The target is a uracil-DNA glycosylase-like domain-containing protein from Sphingobacteriaceae: MPVILHKFRDHKVSAQTEILMLGTFNPDVEDGPDFFHGRQRNFLWHLLPICWGLESLKEAPLADKQAFMAEYKVDFADIIHSLDIPEGEDGNVDDAFEDSHVHEWKDIIALIDTLPNLKAVYFTRKTFNGITNMRGQVVAIAKHCQQKGIRMCKVETPAKFFSEEKQKQWIDTIVLQKTCLRP

The starting design is a 94-residue minibinder: GLSKKEKKELAKVASVLIPYVSKILRRYRAFKYPQKKILSGSGGGPSEYEKKLTAGMSEKAKKKVRAIFDKIAEILDYIEEFLEKLHEALLVLQ

The site consists mostly of target loops. The binder's helix 1 reaches target Glu89 and Asn129, and the loop after it rests against target Asp90. Helix 3 lies across target Phe161 and a largely basic surface that includes Arg41, Arg125 and Lys160. All structures and binding effects here are computed predictions, not experimental findings.

Each step mutates the working design, the best binder so far, and is compared with it.

## Step 1: K36N

For binding, is K36N an upgrade or a downgrade? Neither; the prediction is a sideways move. Binder Lys36, in helix 1, has no steady partner, and asparagine only grazes target Asn92, so little seems to be at stake. The starting design stays.

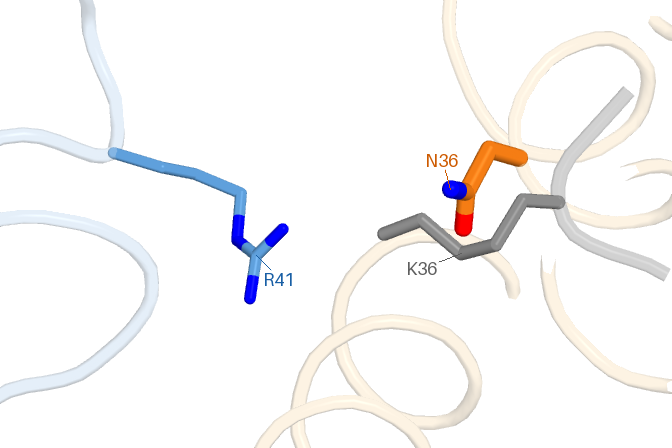
K36N, with the old side chain in gray, the new one in orange and target Arg41 in blue. Each close-up shows one of several predicted models, with close polar atoms joined by dashes; the discussion ignores those that don't recur across predictions.

## Step 2: D77A

Would the D77A variant lose grip on the target? No, its predicted grip stays about the same. In helix 3, alanine gives up a salt bridge to target Arg41 but still touches Lys160 and adds Phe161. The bridge appears dispensable here, though the working design keeps it.

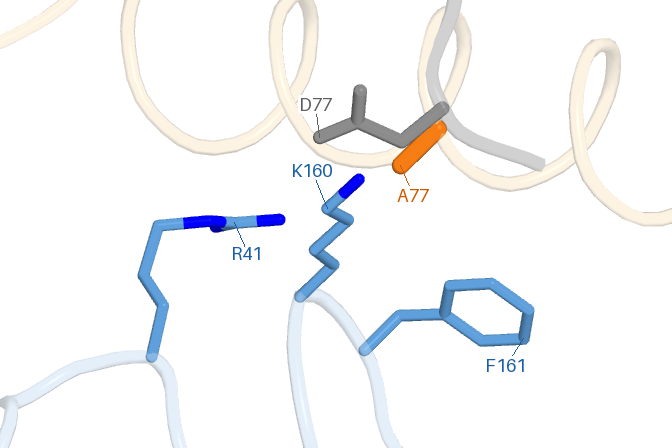
D77A with target Arg41, Lys160 and Phe161.

## Step 3: Y33H/E88N

Is binding preserved in Y33H/E88N? Yes, it is predicted to be essentially preserved. In helix 1, histidine turns a faint contact with target Glu89 into a hydrogen bond and leans on Phe97. In helix 3, asparagine trades a salt bridge with target Arg135 for a hydrogen bond to Asn129. Gains and losses may cancel, and neither mutation is kept.

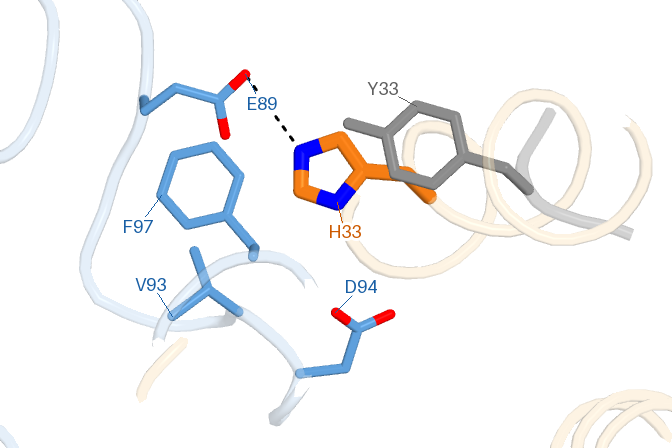
Y33H with target Glu89, Val93, Asp94 and Phe97.

## Step 4: E81L/E88A

Would I regret ordering E81L/E88A? Not really; modelled binding barely changes. Leucine stays against target Phe161, shedding both a like-charge approach to Glu156 and a salt bridge to Lys166. Further along helix 3, alanine loses the bridge to target Arg135. Relief from repulsion may offset the lost attractions, and the pair is set aside.

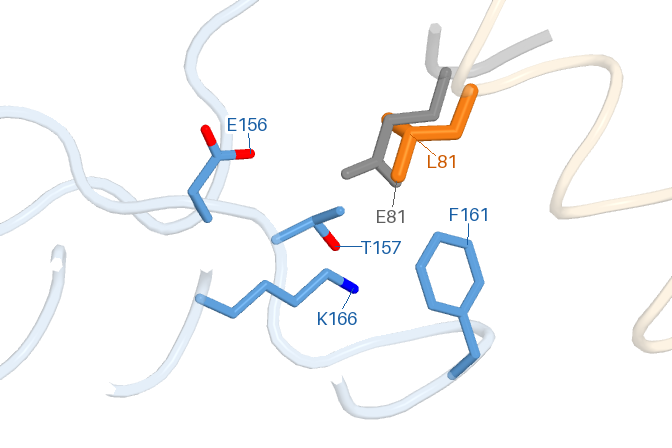
E81L with target Glu156, Thr157, Phe161 and Lys166.

## Step 5: V92E

Is V92E an upgrade or a downgrade? Neither, according to the prediction. Binder Val92, near the end of helix 3, makes no lasting contact. Glutamate reaches target Arg182 but forms no salt bridge, and this peripheral touch seems to add little. Valine stays.

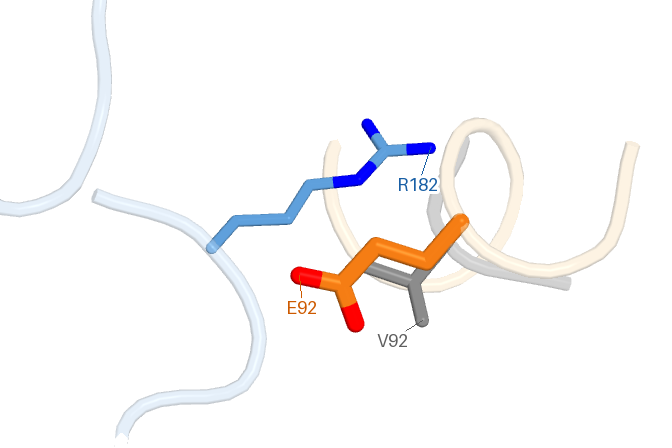
V92E with target Arg182.

## Step 6: E81V/E84L

Would E81V/E84L loosen the binder's grip? No, its grip is expected to tighten, and this becomes the working design. In helix 3, valine keeps the contact with target Phe161 and removes the negative charge near Glu156, at the cost of the Lys166 bridge. Leucine gives up bonds to target Arg125 and Thr127 and settles against Asn129.

Elsewhere, binder Lys37 and Ser40 gain hydrogen bonds to target Asn92. Reduced repulsion may help, but neither mutation can be credited alone.

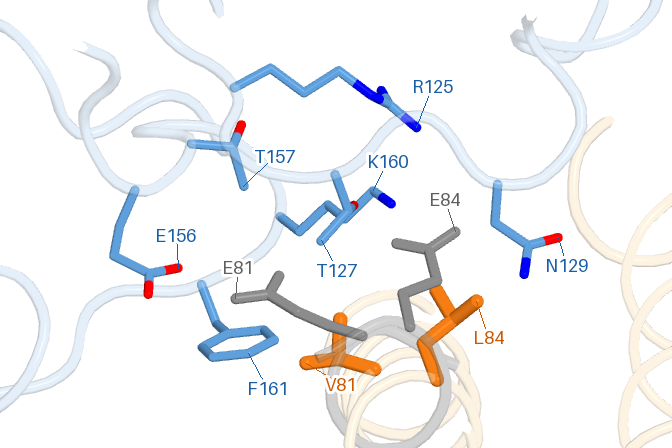
E81V/E84L with target Arg125, Thr127, Asn129, Glu156 and Phe161.

## Step 7: K36M/G43S

Is binding preserved in K36M/G43S? No, predicted binding falls sharply, and the pair is dropped. In the working design, Lys36 touches target Asn92 and bonds to the Val93 backbone, while the binder's loop residue Gly43 makes backbone hydrogen bonds to target Asp31 and Arg39. The variant cannot be placed reliably on the target, so there are no new contacts to show which mutation is responsible.

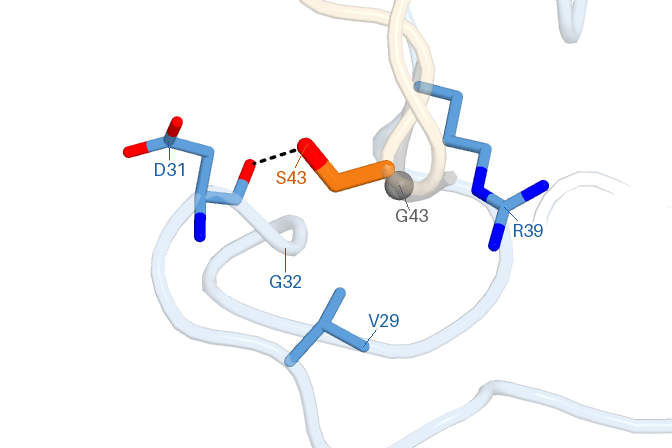
G43S with target Val29, Asp31, Gly32 and Arg39.

## Step 8: S42M

Would I regret ordering S42M? No, it improves predicted binding and joins the working design. Serine, in the binder's loop, touches target Val29 and Asn92. Methionine reaches target Ile4, Pro27, Val29, Glu89 and Asp90, while its backbone bonds to Arg39 and Asp90. Its long, flexible side chain probably buries enough nonpolar surface to outweigh the hydrogen bonds lost at target Asn92.

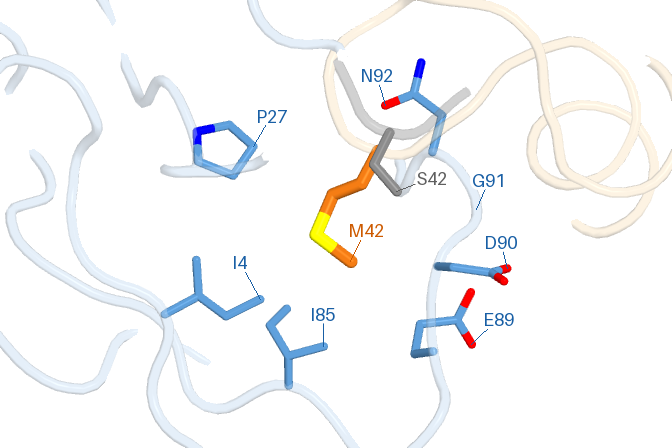
S42M with target Ile4, Pro27, Ile85, Glu89 and Asp90.

## Step 9: D70E/E74D

Is D70E/E74D an upgrade or a downgrade? A predicted downgrade, so it is discarded. In helix 3, the longer Glu70 touches target Gln40 as well as Arg41. The shorter binder Asp74 leaves target Phe161 for a salt bridge with Arg41, and some contacts with target Asn129 disappear elsewhere. Both mutations conserve charge, which suggests that side-chain reach matters here.

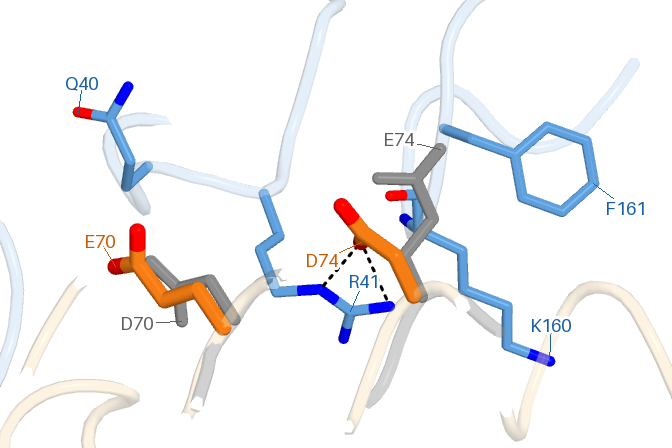
D70E/E74D with target Gln40, Arg41, Lys160 and Phe161.

## Step 10: K12S/Y33R

Would K12S/Y33R lose grip on the target? No, its modelled grip is much the same. In helix 1, position 12 has no steady contact either way. At position 33, arginine replaces tyrosine's packing against target Asp94 with a salt bridge, apparently an even trade. Neither is carried forward.

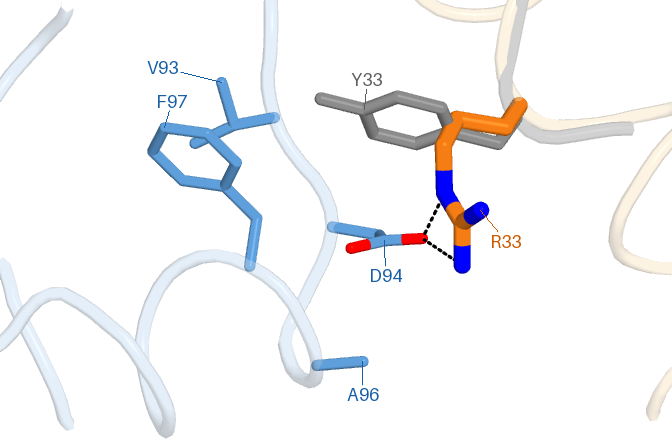
Y33R with target Val93, Asp94, Ala96 and Phe97.

## Step 11: G43S

Is binding preserved with G43S alone? No, it is predicted to be greatly reduced, and glycine stays. Again no trustworthy bound arrangement emerges, so this mutation could account for step 7 by itself. Glycine allows backbone angles that other residues resist, and the binder's loop may need them to bond with target Asp31 and Arg39.

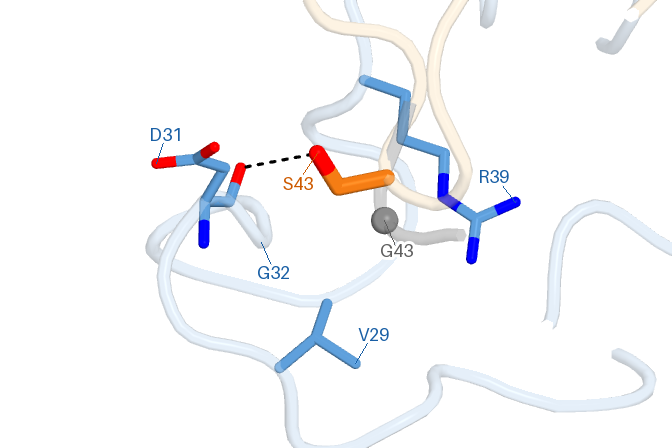
G43S with target Val29, Asp31, Gly32 and Arg39.

## Step 12: K36N/E48P

Is K36N/E48P an order I'd regret? Not really; computed binding is about level. Binder Lys36 lies along target Asn92, Val93 and Asp94, whereas asparagine only brushes that loop. In helix 2, proline replaces a negative charge near target Asp90 with simple packing. The working design is unchanged.

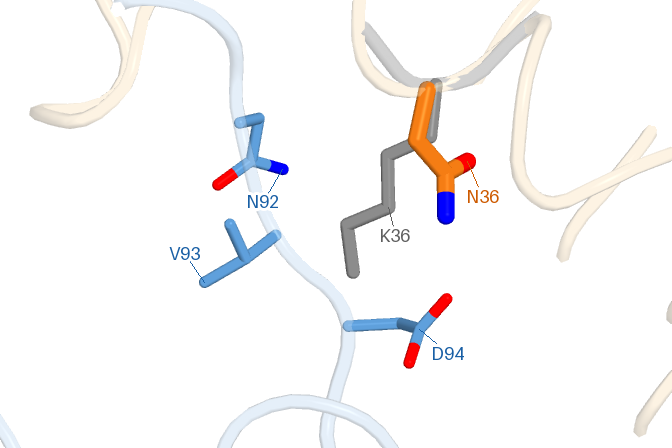
K36N with target Asn92, Val93 and Asp94.

## Step 13: E48P

On its own, is E48P an upgrade or a downgrade? Neither; it is a predicted sideways move and is not kept. Proline again rests against target Asp90, while binder Leu84 slips off target Asn129. Removing this like-charge pairing brings no evident net benefit, which suggests that both mutations in step 12 are close to neutral.

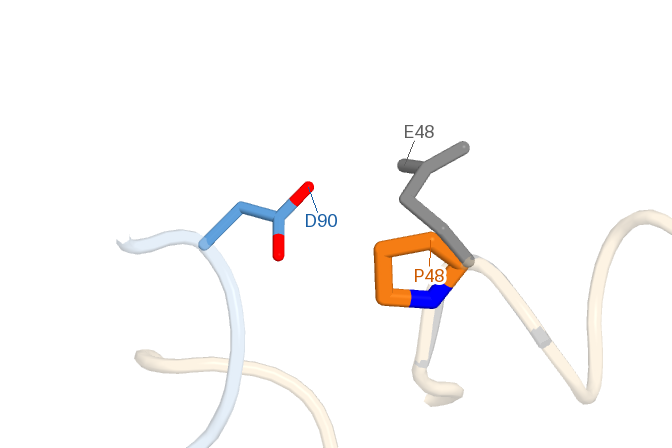
E48P with target Asp90.

## Step 14: K36N/L84E

Would K36N/L84E loosen the grip? No, the predicted grip tightens, and both mutations enter the working design. Binder Asn36 now hydrogen bonds to target Asp94 and the Asn92 backbone, where lysine only packs. Restored binder Glu84 regains its salt bridge to target Arg125 and its hydrogen bond to Thr127. Binder Ser22 and Leu25 also engage target Asn129.

Since K36N appears neutral in earlier steps, glutamate is the likelier contributor, though the two may act together.

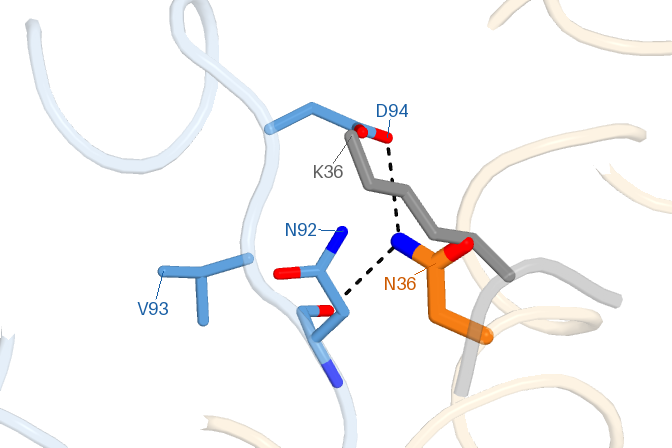
K36N with target Asn92, Val93 and Asp94.

## Step 15: M42R

Is binding preserved in M42R? No, modelled binding is reduced, so methionine stays. Arginine keeps methionine's partners and even adds a hydrogen bond to the backbone of target Glu89, so the local contacts do not explain the drop. Placing a charge by nonpolar target Ile4, Pro27 and Val29 may be costly. Elsewhere, binder Lys32 loses its salt bridge to target Asp94.

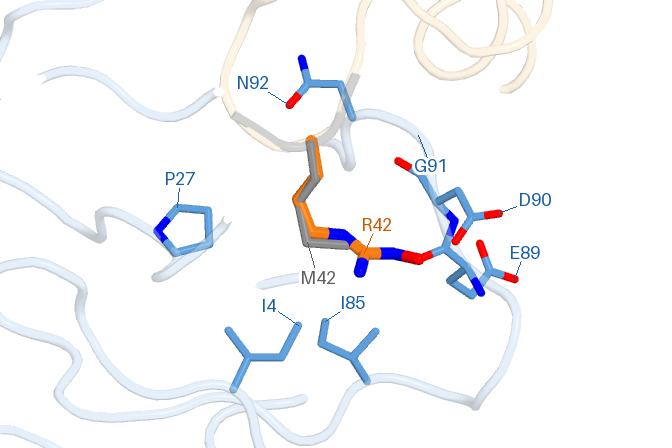
M42R with target Ile4, Pro27, Ile85, Glu89 and Asp90.

## Step 16: K32R/V81I

Would I regret ordering K32R/V81I? Probably; binding is expected to worsen, and neither mutation is kept. In helix 1, arginine fails to hold lysine's salt bridge to target Asp94, and neighboring binder Tyr33 moves from target Asp94 and Ala96 to Phe97. In helix 3, isoleucine touches target Lys160 as well as Phe161. The lost bridge is a plausible cause, but the added bulk cannot be excluded.

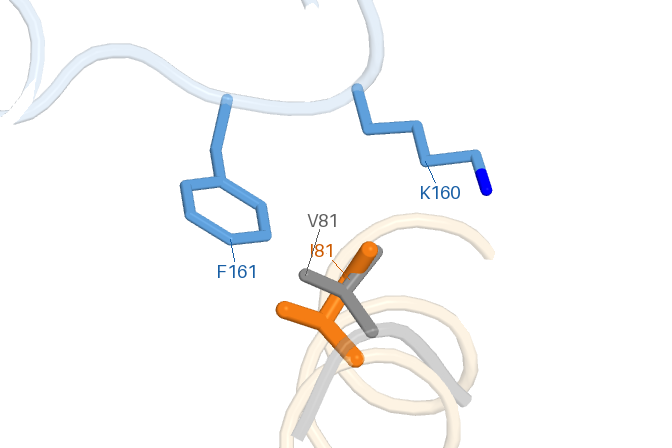
V81I with target Lys160 and Phe161.

## Step 17: S22L

Is S22L an upgrade or a downgrade? A large predicted downgrade, so serine stays. In helix 1, leucine touches target Asn129 but cannot reproduce serine's hydrogen bond. The binder shifts, its Leu25 and Arg29 lose contacts with that asparagine, and its Arg26 and Arg29 end up near target Arg125 and Arg41, respectively. The larger side chain probably pushes the helix out of place.

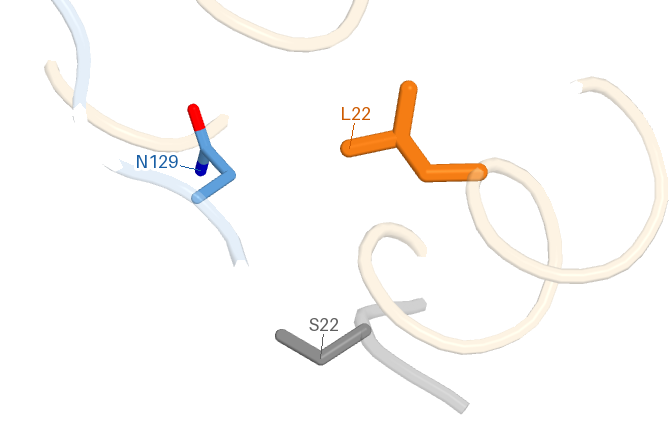
S22L with target Asn129, the old binder overlaid on the new pose.

## Step 18: G43T

Would G43T lose grip on the target? Yes, its predicted grip loosens, and it is dropped. Threonine touches target Asp31 and Gly32 and bonds to the Asp31 backbone. However, glycine's backbone bonds to target Asp31 and Arg39 vanish, as do those from binder Gly44 and Gly45 to Asp31. This again suggests a loop shape that needs glycine, though it does not explain why serine fares worse than threonine.

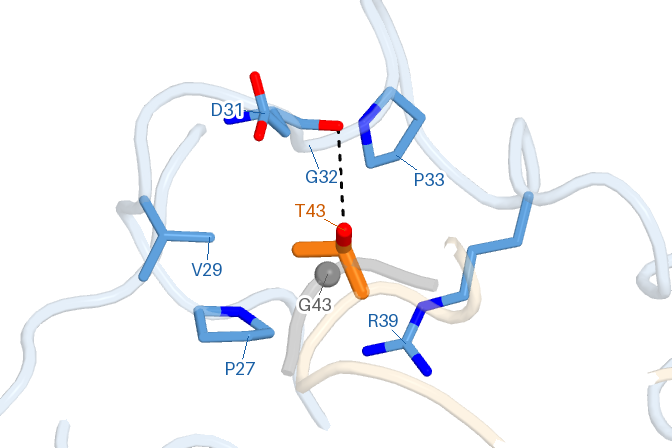
G43T with target Val29, Asp31, Gly32 and Arg39.

## What the target favors

The best design, from step 14, carries K36N/S42M/E81V and is predicted to bind far better than the start, with a confidently modelled interface: GLSKKEKKELAKVASVLIPYVSKILRRYRAFKYPQNKILSGMGGGPSEYEKKLTAGMSEKAKKKVRAIFDKIAEILDYIEVFLEKLHEALLVLQ

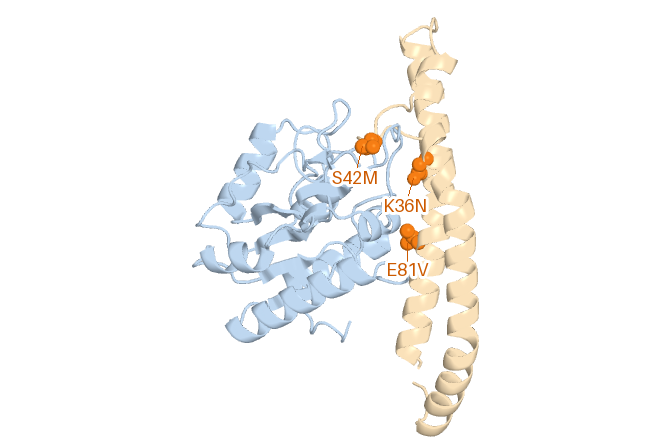
The final complex, with the target in pale blue, the binder in pale orange and the side chains that differ from the start as orange spheres.

The predictions favor a binder loop with a long, nonpolar methionine at position 42, against target Ile4, Pro27 and Val29, followed by glycine at 43 for backbone bonds to target Asp31 and Arg39. In helix 1, they favor a small, polar serine at 22, facing target Asn129. Single mutations support each of these choices.

Paired mutations give less certain support for binder Lys32 and Asn36 facing target Asp94, binder Glu74 and a compact Val81 against target Phe161, and binder Glu84 bonding to target Arg125 and Thr127. The substitutions tried at binder positions 12, 33, 48, 77, 88 and 92 appear to matter little.

The predictions argue against a side chain at 43, a bulky nonpolar residue at 22 and arginine at 42. Even conservative swaps deserve caution where they alter a side chain's reach toward target Asp94 or Phe161.